Researcher: A glutamate sits on a helix of our target, a STAS domain-containing protein from Streptomyces, with an arginine one turn away on either side.

The target sequence is: MDATKPIVLVIAGHLTPAEVPRFYEELYERLYGELAALPDDFGAAEVICEVGGLVRPNLAAVEVLARLRLDARRRGCRVRLRGAARELRLLLDLVGLGDMAL

The starting nanobody, numbered sequentially along its chain, is: DVQLVESGGGLVQPGGSLRLSCAASGFTFSDYAVSWFRQAPGKEREFIGAISSSFKLMYYADSEKGRFTISRDNSKNTLYLQMNSLRPEDTAVYYCAARGRPDGRTVEDFDYWGQGTLVTVSS

Predicted starting complex, target first:
């Protein structure tokens, strides 16, 4: 019974501002479903988002990732980004979220 | 009429690679999350991974450890499963499945199923 395994989500494609509400609902429901499946004594969970597949990252993508970080933190989870391209890292730095990137 | 048709299965040597396809018709593909499952002889049907209806969120069962990649092509209404570093224990019938809700990873969560395609990994 291993309760320390990270939750891994893979995010890819191009995200427009109009798509943010629908996409975030999908992401939130997946996160919630993964957390609900953990044992009660899991403790601090870690969420790894593989983001190397994002195409033309923009502030809409950053908005989604920022919301995810806030919602995950409320559930005791830390969010880390793997595979972030230079452009995405620069956008994250611009808004003070550069520490999400691994 | 909703249809999901898998293809690309066959015999492959250990360490080899194979790409499965699932052609969808009879529904608005962009409204459905789509998933791959497999069933080895004598085993329960097991979740491999899924791609959301937005096509931008993927998640996988832990057991695959990055060997399998799911993708979809909206212009062709087709789901793909790229399998690398295949092992004999990957021998199974592989199914695609679709549902109209954003989450799920059990057999009961899916509305539509394909007939399956057989993958045999043997030297």
């Amino acid at each position: 019974m291993d309760a320390t395994k990270p939750i891994v989500l893979v995010i890819a494609g191009h995200l427009t501002p109009a798509e943010v509400p629908r996409f975030y609902e999908e992401l939130y429901e997946r996160l919630y479903g993964e957390l609900a499946a953990l044992p009660d004594d899991f403790g601090a969970a870690e969420v790894i988002c593989e983001v190397g597949g994002l195409v033309r990252p923009n502030l809409a993508a950053v908005e989604v990732l920022a919301r995810l970080r806030l919602d995950a933190r409320r559930r005791g989870c830390r969010v880390r980004l793997r595979g972030a391209a230079r452009e995405l890292r620069l956008l994250l730095d611009l808004v003070g979220l550069g520490d999400m990137a691994l | 009429d909703v249809q999901l048709v898998e293809s690309g299965g066959g015999l492959v040597q250990p360490g080899g690679s194979l790409r499965l396809s699932c052609a969808a018709s009879g529904f608005t593909f962009s409204d459905y999350a789509v998933s791959w499952f497999r069933q080895a002889p004598g085993k329960e049907r097991e979740f491999i991974g899924a791609i959301s209806s937005s096509f931008k969120l993927m998640y996988y069962a832990d057991s695959e450890k990055g060997r399998f990649t799911i993708s979809r092509d909206n212009s062709k209404n087709t789901l793909y499963l790229q399998m690398n570093s295949l092992r004999p224990e990957d021998t199974a019938v592989y199914y695609c499945a679709a549902r109209g809700r954003p989450d799920g990873r059990t057999v009961e969560d899916f509305d539509y199923w394909g007939q399956g395609t057989l993958v045999t990994v043997s030297s």

Modeller: All structures and binding outcomes here are computed, not measured. The starting nanobody, our first working design, has no reliable placement on the target.

Researcher: Is binding preserved, improved or reduced following S53P in CDR2?

Modeller: Greatly improved, by prediction. The nanobody takes a defined pose, with P53 resting against that glutamate, target E26. Proline restricts the backbone and may hold the loop in a shape that suits the helix. S53P joins the working design.

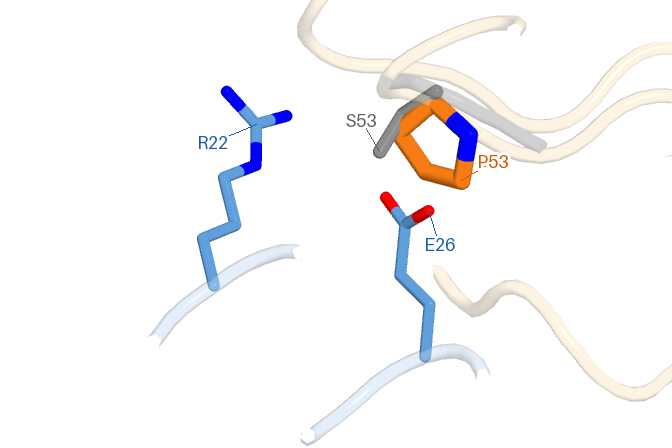
S53P near target R22 and E26, with the old side chain gray, the new one orange and target residues blue. Each close-up shows one of several predicted models, with close polar atoms joined by dashes; a bond that most other predictions lack is treated as absent in the text.

Researcher: How would you classify P53Y/R101Y/R105G, spanning CDR2 and CDR3?

Modeller: As strongly detrimental to predicted affinity. Beforehand, P53 meets target E26, R101 grazes target E29 and R105 forms a salt bridge with target E34. Afterwards there is no dependable pose. Losing the proline or the charge pair could each matter, but this trial cannot separate them.

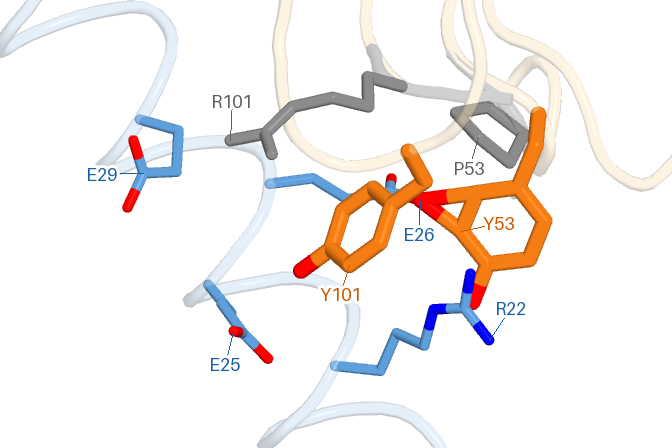
P53Y and R101Y with target R22, E25, E26 and E29.

Researcher: Does D31W/R101H/P102H gain or lose affinity?

Modeller: Neither; modelled affinity is about the same, and the changes are not kept. In CDR1, position 31 only brushes target R22 with either side chain. In CDR3, H101 still skims target E29, while H102 loses the proline's faint touch there. These contacts seem too marginal to matter much.

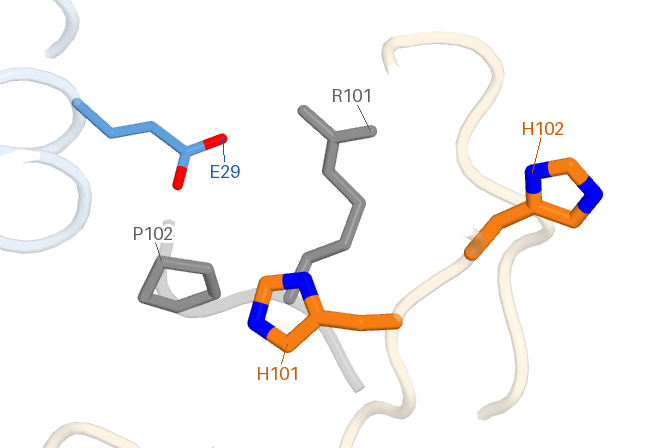
R101H and P102H near target E29, with the old binder laid onto the new pose.

Researcher: How does S52T, in CDR2, alter the interaction?

Modeller: The predicted interaction is diminished. Threonine keeps serine's hydrogen bond and packing with target E26, but binder P53, K56 and L57 lose their packing against target E26, L15 and R30, respectively. The extra methyl group probably nudges the loop out of place.

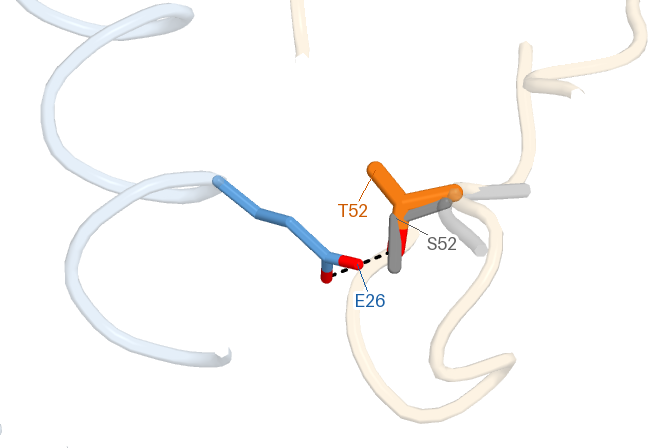
S52T beside target E26.

Researcher: Is binding preserved, improved or reduced with M58V/R101H/R105Q?

Modeller: Sharply reduced in the prediction, with no trustworthy pose. In the working design, M58 of CDR2 lies against target V10 and pairs with it backbone to backbone, while R101 grazes target E29 and R105 bridges to target E34. Valine's shorter reach or glutamine's lack of charge may contribute, though neither is isolated.

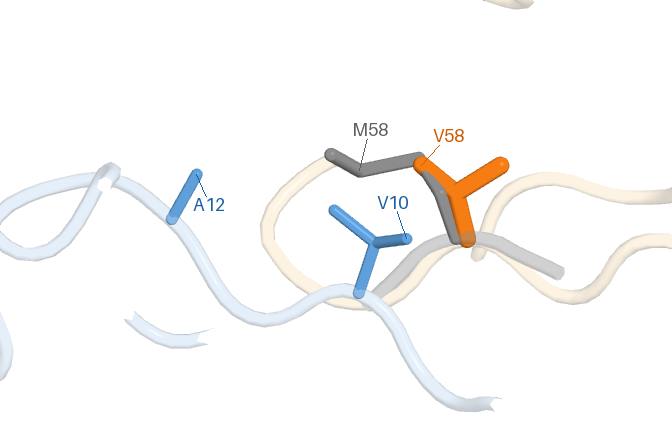
M58V with target V10 and A12.

Researcher: Is S52K enhancing, neutral or detrimental?

Modeller: Strongly detrimental to computed affinity. Lysine still touches target E26, but loses the hydrogen bond and forms no salt bridge. Binder Y59 gains contact with target I7, and Y60 a backbone hydrogen bond with target V8, yet P53, K56 and L57 lose the same packing as with threonine. The long side chain seems to displace the loop.

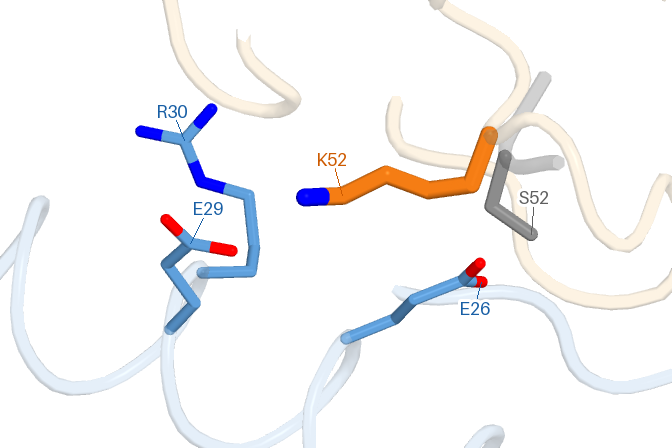
S52K with target E26, E29 and R30.

Researcher: Does Y59P, further along CDR2, gain or lose affinity?

Modeller: It is predicted to lose a great deal. Y59 lies against target R30 and hydrogen-bonds to it, whereas the proline variant cannot be placed reliably. Proline lacks a backbone NH and may distort the segment where neighbouring M58 pairs with the target's strand.

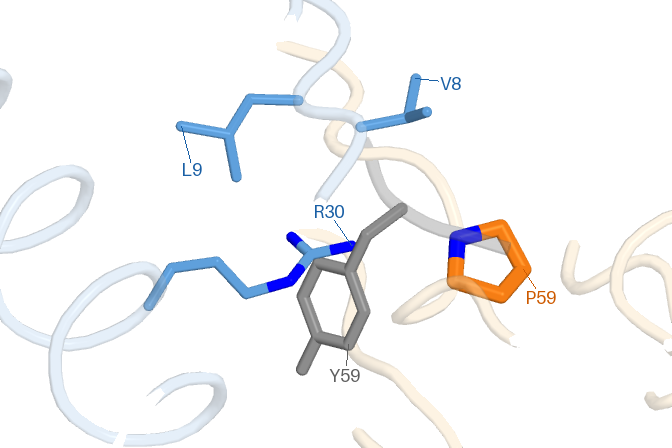
Y59P with target V8, L9 and R30.

Researcher: What does S52R do to the interaction?

Modeller: The modelled interaction is greatly diminished. Serine's hydrogen bond to target E26 gives way to no settled pose at all. As with lysine, bulk appears to outweigh a complementary charge. The working design still carries only S53P.

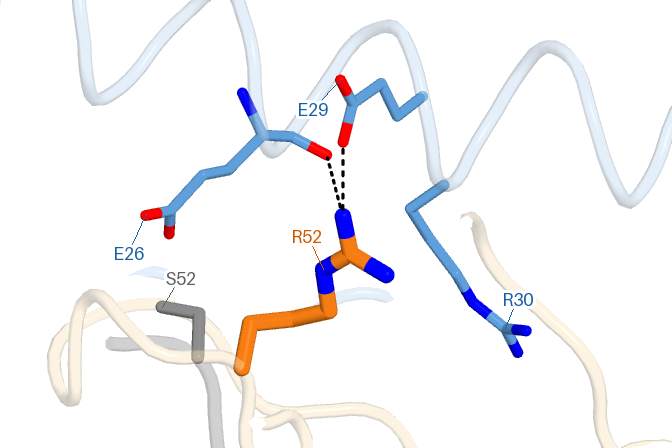
S52R with target E26, E29 and R30.

Researcher: Is binding preserved, improved or reduced following R99A/G100R/P102F in CDR3?

Modeller: Predicted binding is greatly improved. Where P102 only brushes target E29, F102 lies against target E26 and R30, and its backbone hydrogen-bonds to target E29 and R30. The backbone of binder G104 also bonds to R30. Binder Y59 moves its hydrogen bond from target R30 to E34, while K56 and L57 lose their packing against target L15 and R30.

Positions 99 and 100 make no lasting contact before or after. That points to F102, with its broad ring and freer backbone, but the other changes could shape the loop. All three enter the working design.

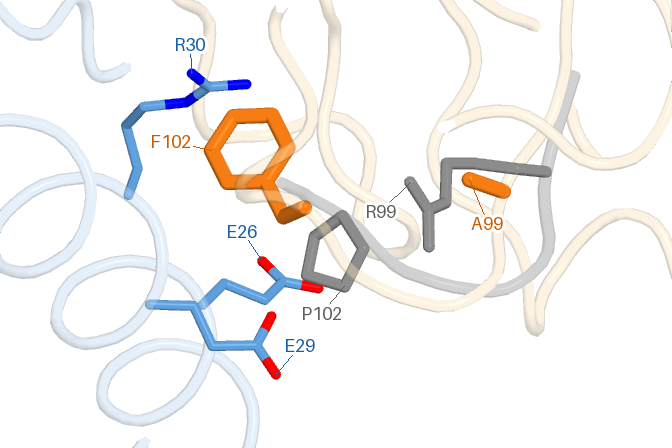
P102F and R99A with target E26, E29 and R30.

Researcher: How would you classify S54K in CDR2?

Modeller: Roughly neutral for predicted affinity. Serine's hydrogen bonds to target E26 are replaced by lysine packing against target R22 and E26. Binder F55 gains contact with target E19, R22 and F23, while binder K56 loses its links to target H14, E19 and F23. Gains and losses appear to cancel, and S54 stays.

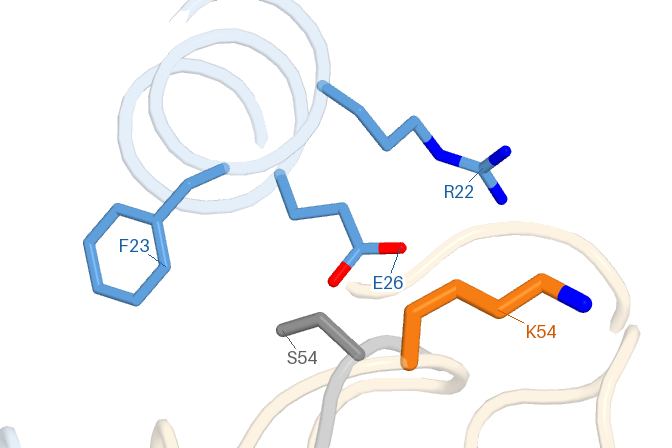
S54K with target R22, F23 and E26.

Researcher: Does F55G, next door, gain or lose affinity?

Modeller: It gains affinity in the prediction and is carried forward. Neither residue holds a contact with the target, and the only new feature is binder D103 approaching the like-charged target E29, so the contacts don't explain the gain. Glycine may simply let the loop turn more easily.

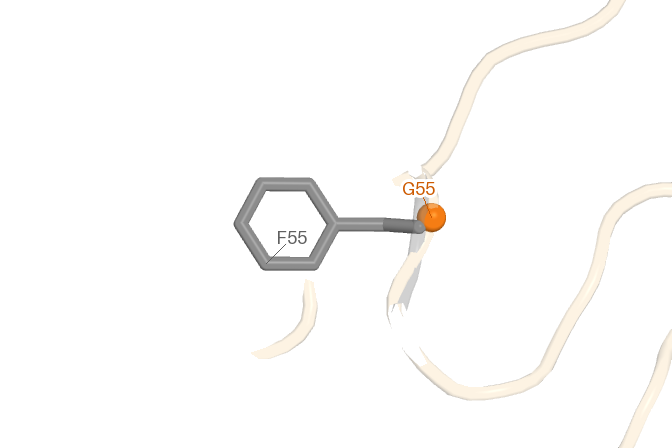
F55G, with no target residue close enough to be drawn.

Researcher: How does S54R/K56L/R105G alter the interaction?

Modeller: It is expected to be much weaker. L56 keeps the backbone pairing with target A12 and contact with F23, but loses lysine's salt bridge to target E19 and hydrogen bond to the H14 backbone. R54 bridges to E19 instead, though close to the positive target R22, and gives up serine's bonds to target E26.

G105 drops the salt bridge to target E34. Binder L57 also leaves target E26, and F102 loses its backbone bond to target R30. Disrupted charge pairing is a plausible cause, but no single change can be blamed.

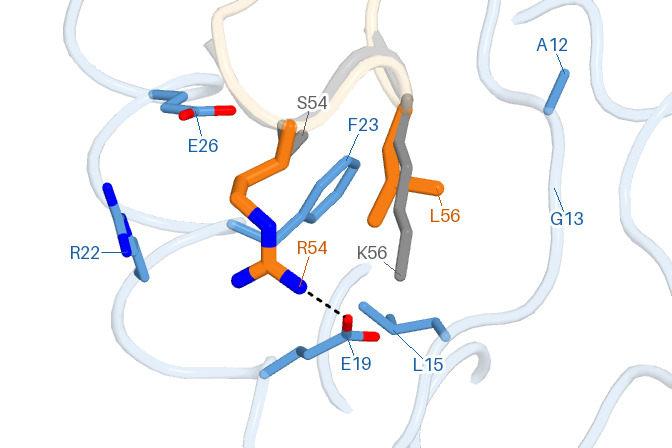
K56L and S54R with target residues including A12, E19, R22, F23 and E26.

Researcher: Is binding preserved, improved or reduced by L57Y in CDR2?

Modeller: Heavily reduced, as modelled. Leucine nestles against F23, E26 and L27 on the target helix, and with tyrosine no convincing pose remains. This largely hydrophobic spot probably cannot accommodate a bigger ring with a polar tip.

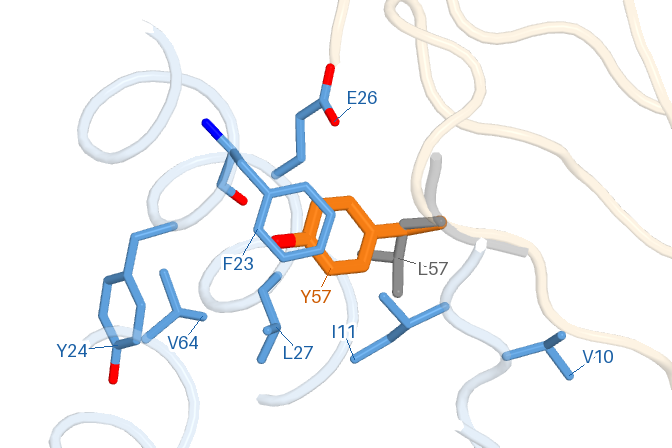
L57Y laid onto the earlier design's pose, with target residues including V10, F23, E26 and L27.

Researcher: Is A50L/L57G/Y59F, all in CDR2, enhancing, neutral or detrimental?

Modeller: Detrimental to predicted affinity. Position 50 only skims target R30 either way. G57 merely brushes target V10 and F23, giving up leucine's packing, and F59 stays against target R30 and E34 without the hydrogen bond to E34. The space vacated by leucine is the likeliest cause, although the changes come together.

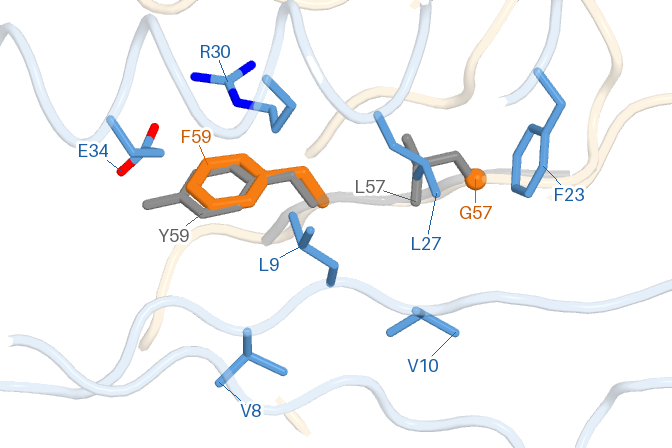
Y59F and L57G with target residues including V10, F23, L27, R30 and E34.

Researcher: How does S52T affect the interaction in the present working design?

Modeller: The computed interaction is again diminished. Contacts with target E26 persist, and binder K56 and L57 regain packing against target L15 and R30. However, binder Y59 loses hold of target E34, and R101 its packing against target E29. A small addition here seems to shift both loops.

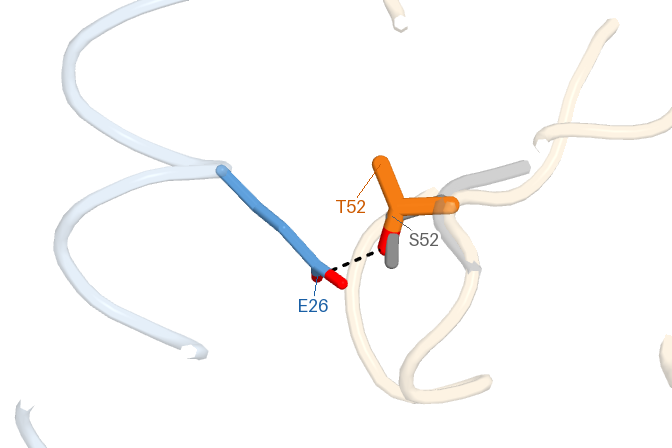
S52T beside target E26.

Researcher: Does S52I gain or lose affinity?

Modeller: It loses heavily in the prediction. Isoleucine touches target E26 but has no hydroxyl to bond with it. Binder L57 slips from target E26 to R30 and Y59 leaves target E34, although F102 gains contact with target E29. Branched bulk plus a missing hydrogen bond may explain why it fares worse than threonine.

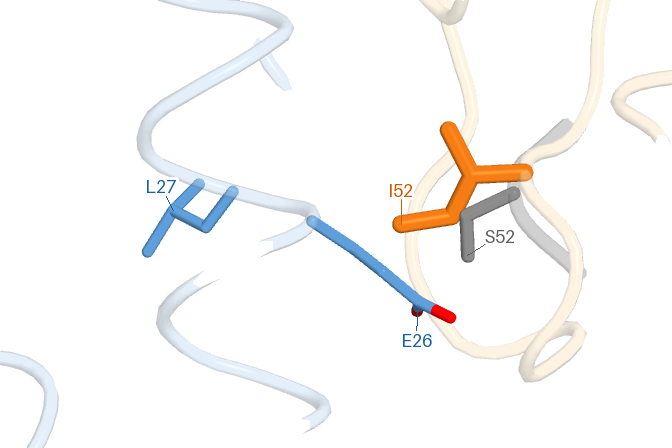
S52I with target E26 and L27.

Researcher: Is binding preserved, improved or reduced following Y59T?

Modeller: Predicted binding is about preserved, and Y59 stays. Threonine still rests against target R30 but loses tyrosine's packing and hydrogen bond with target E34. Those contacts therefore look dispensable, which fits proline's problem here being one of backbone shape.

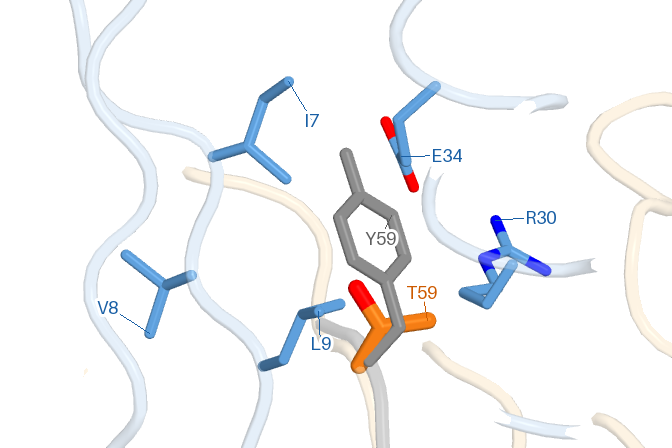
Y59T with target I7, V8, L9, R30 and E34.

Researcher: Which design ranks highest overall?

Modeller: The one carrying S53P/F55G/R99A/G100R/P102F, which has a confidently modelled interface and is predicted to bind far better than the start.

Its sequence is: DVQLVESGGGLVQPGGSLRLSCAASGFTFSDYAVSWFRQAPGKEREFIGAISPSGKLMYYADSEKGRFTISRDNSKNTLYLQMNSLRPEDTAVYYCAAARRFDGRTVEDFDYWGQGTLVTVSS

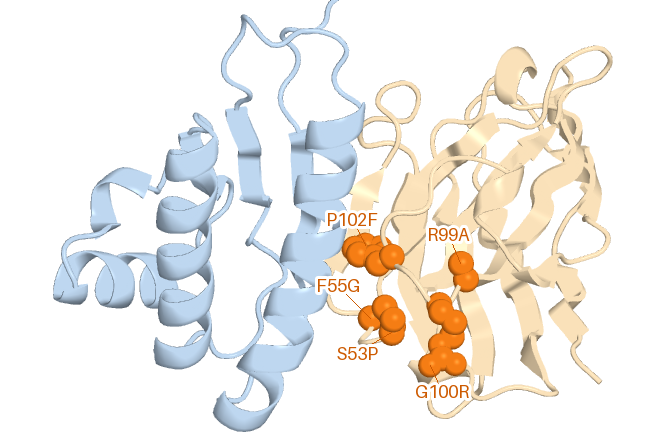
The whole final complex, with the target pale blue, the binder pale orange and side chains that differ from the start as orange spheres.

Researcher: What does this target want from a binder?

Modeller: The predictions favor a compact CDR2 around target E26: a small hydrogen-bonding serine at 52, proline at 53 and glycine at 55, with serine or lysine acceptable at 54. Binder K56 supplies a positive charge for target E19, and L57 a medium-sized hydrophobic side chain for target F23 and L27. The backbones of binder K56 and M58 pair with the target strand at A12 and V10.

In CDR3, the favored arrangement has A99 and R100, with F102 against target R30 and arginines at 101 and 105 facing target E29 and E34, though no trial isolates these residues. The predictions argue against enlarging position 52, even with a complementary charge, and against tyrosine at 57 or proline at 59. Less certainly, they also disfavor stripping the side chain from 57 or the positive charges from 56 and 105.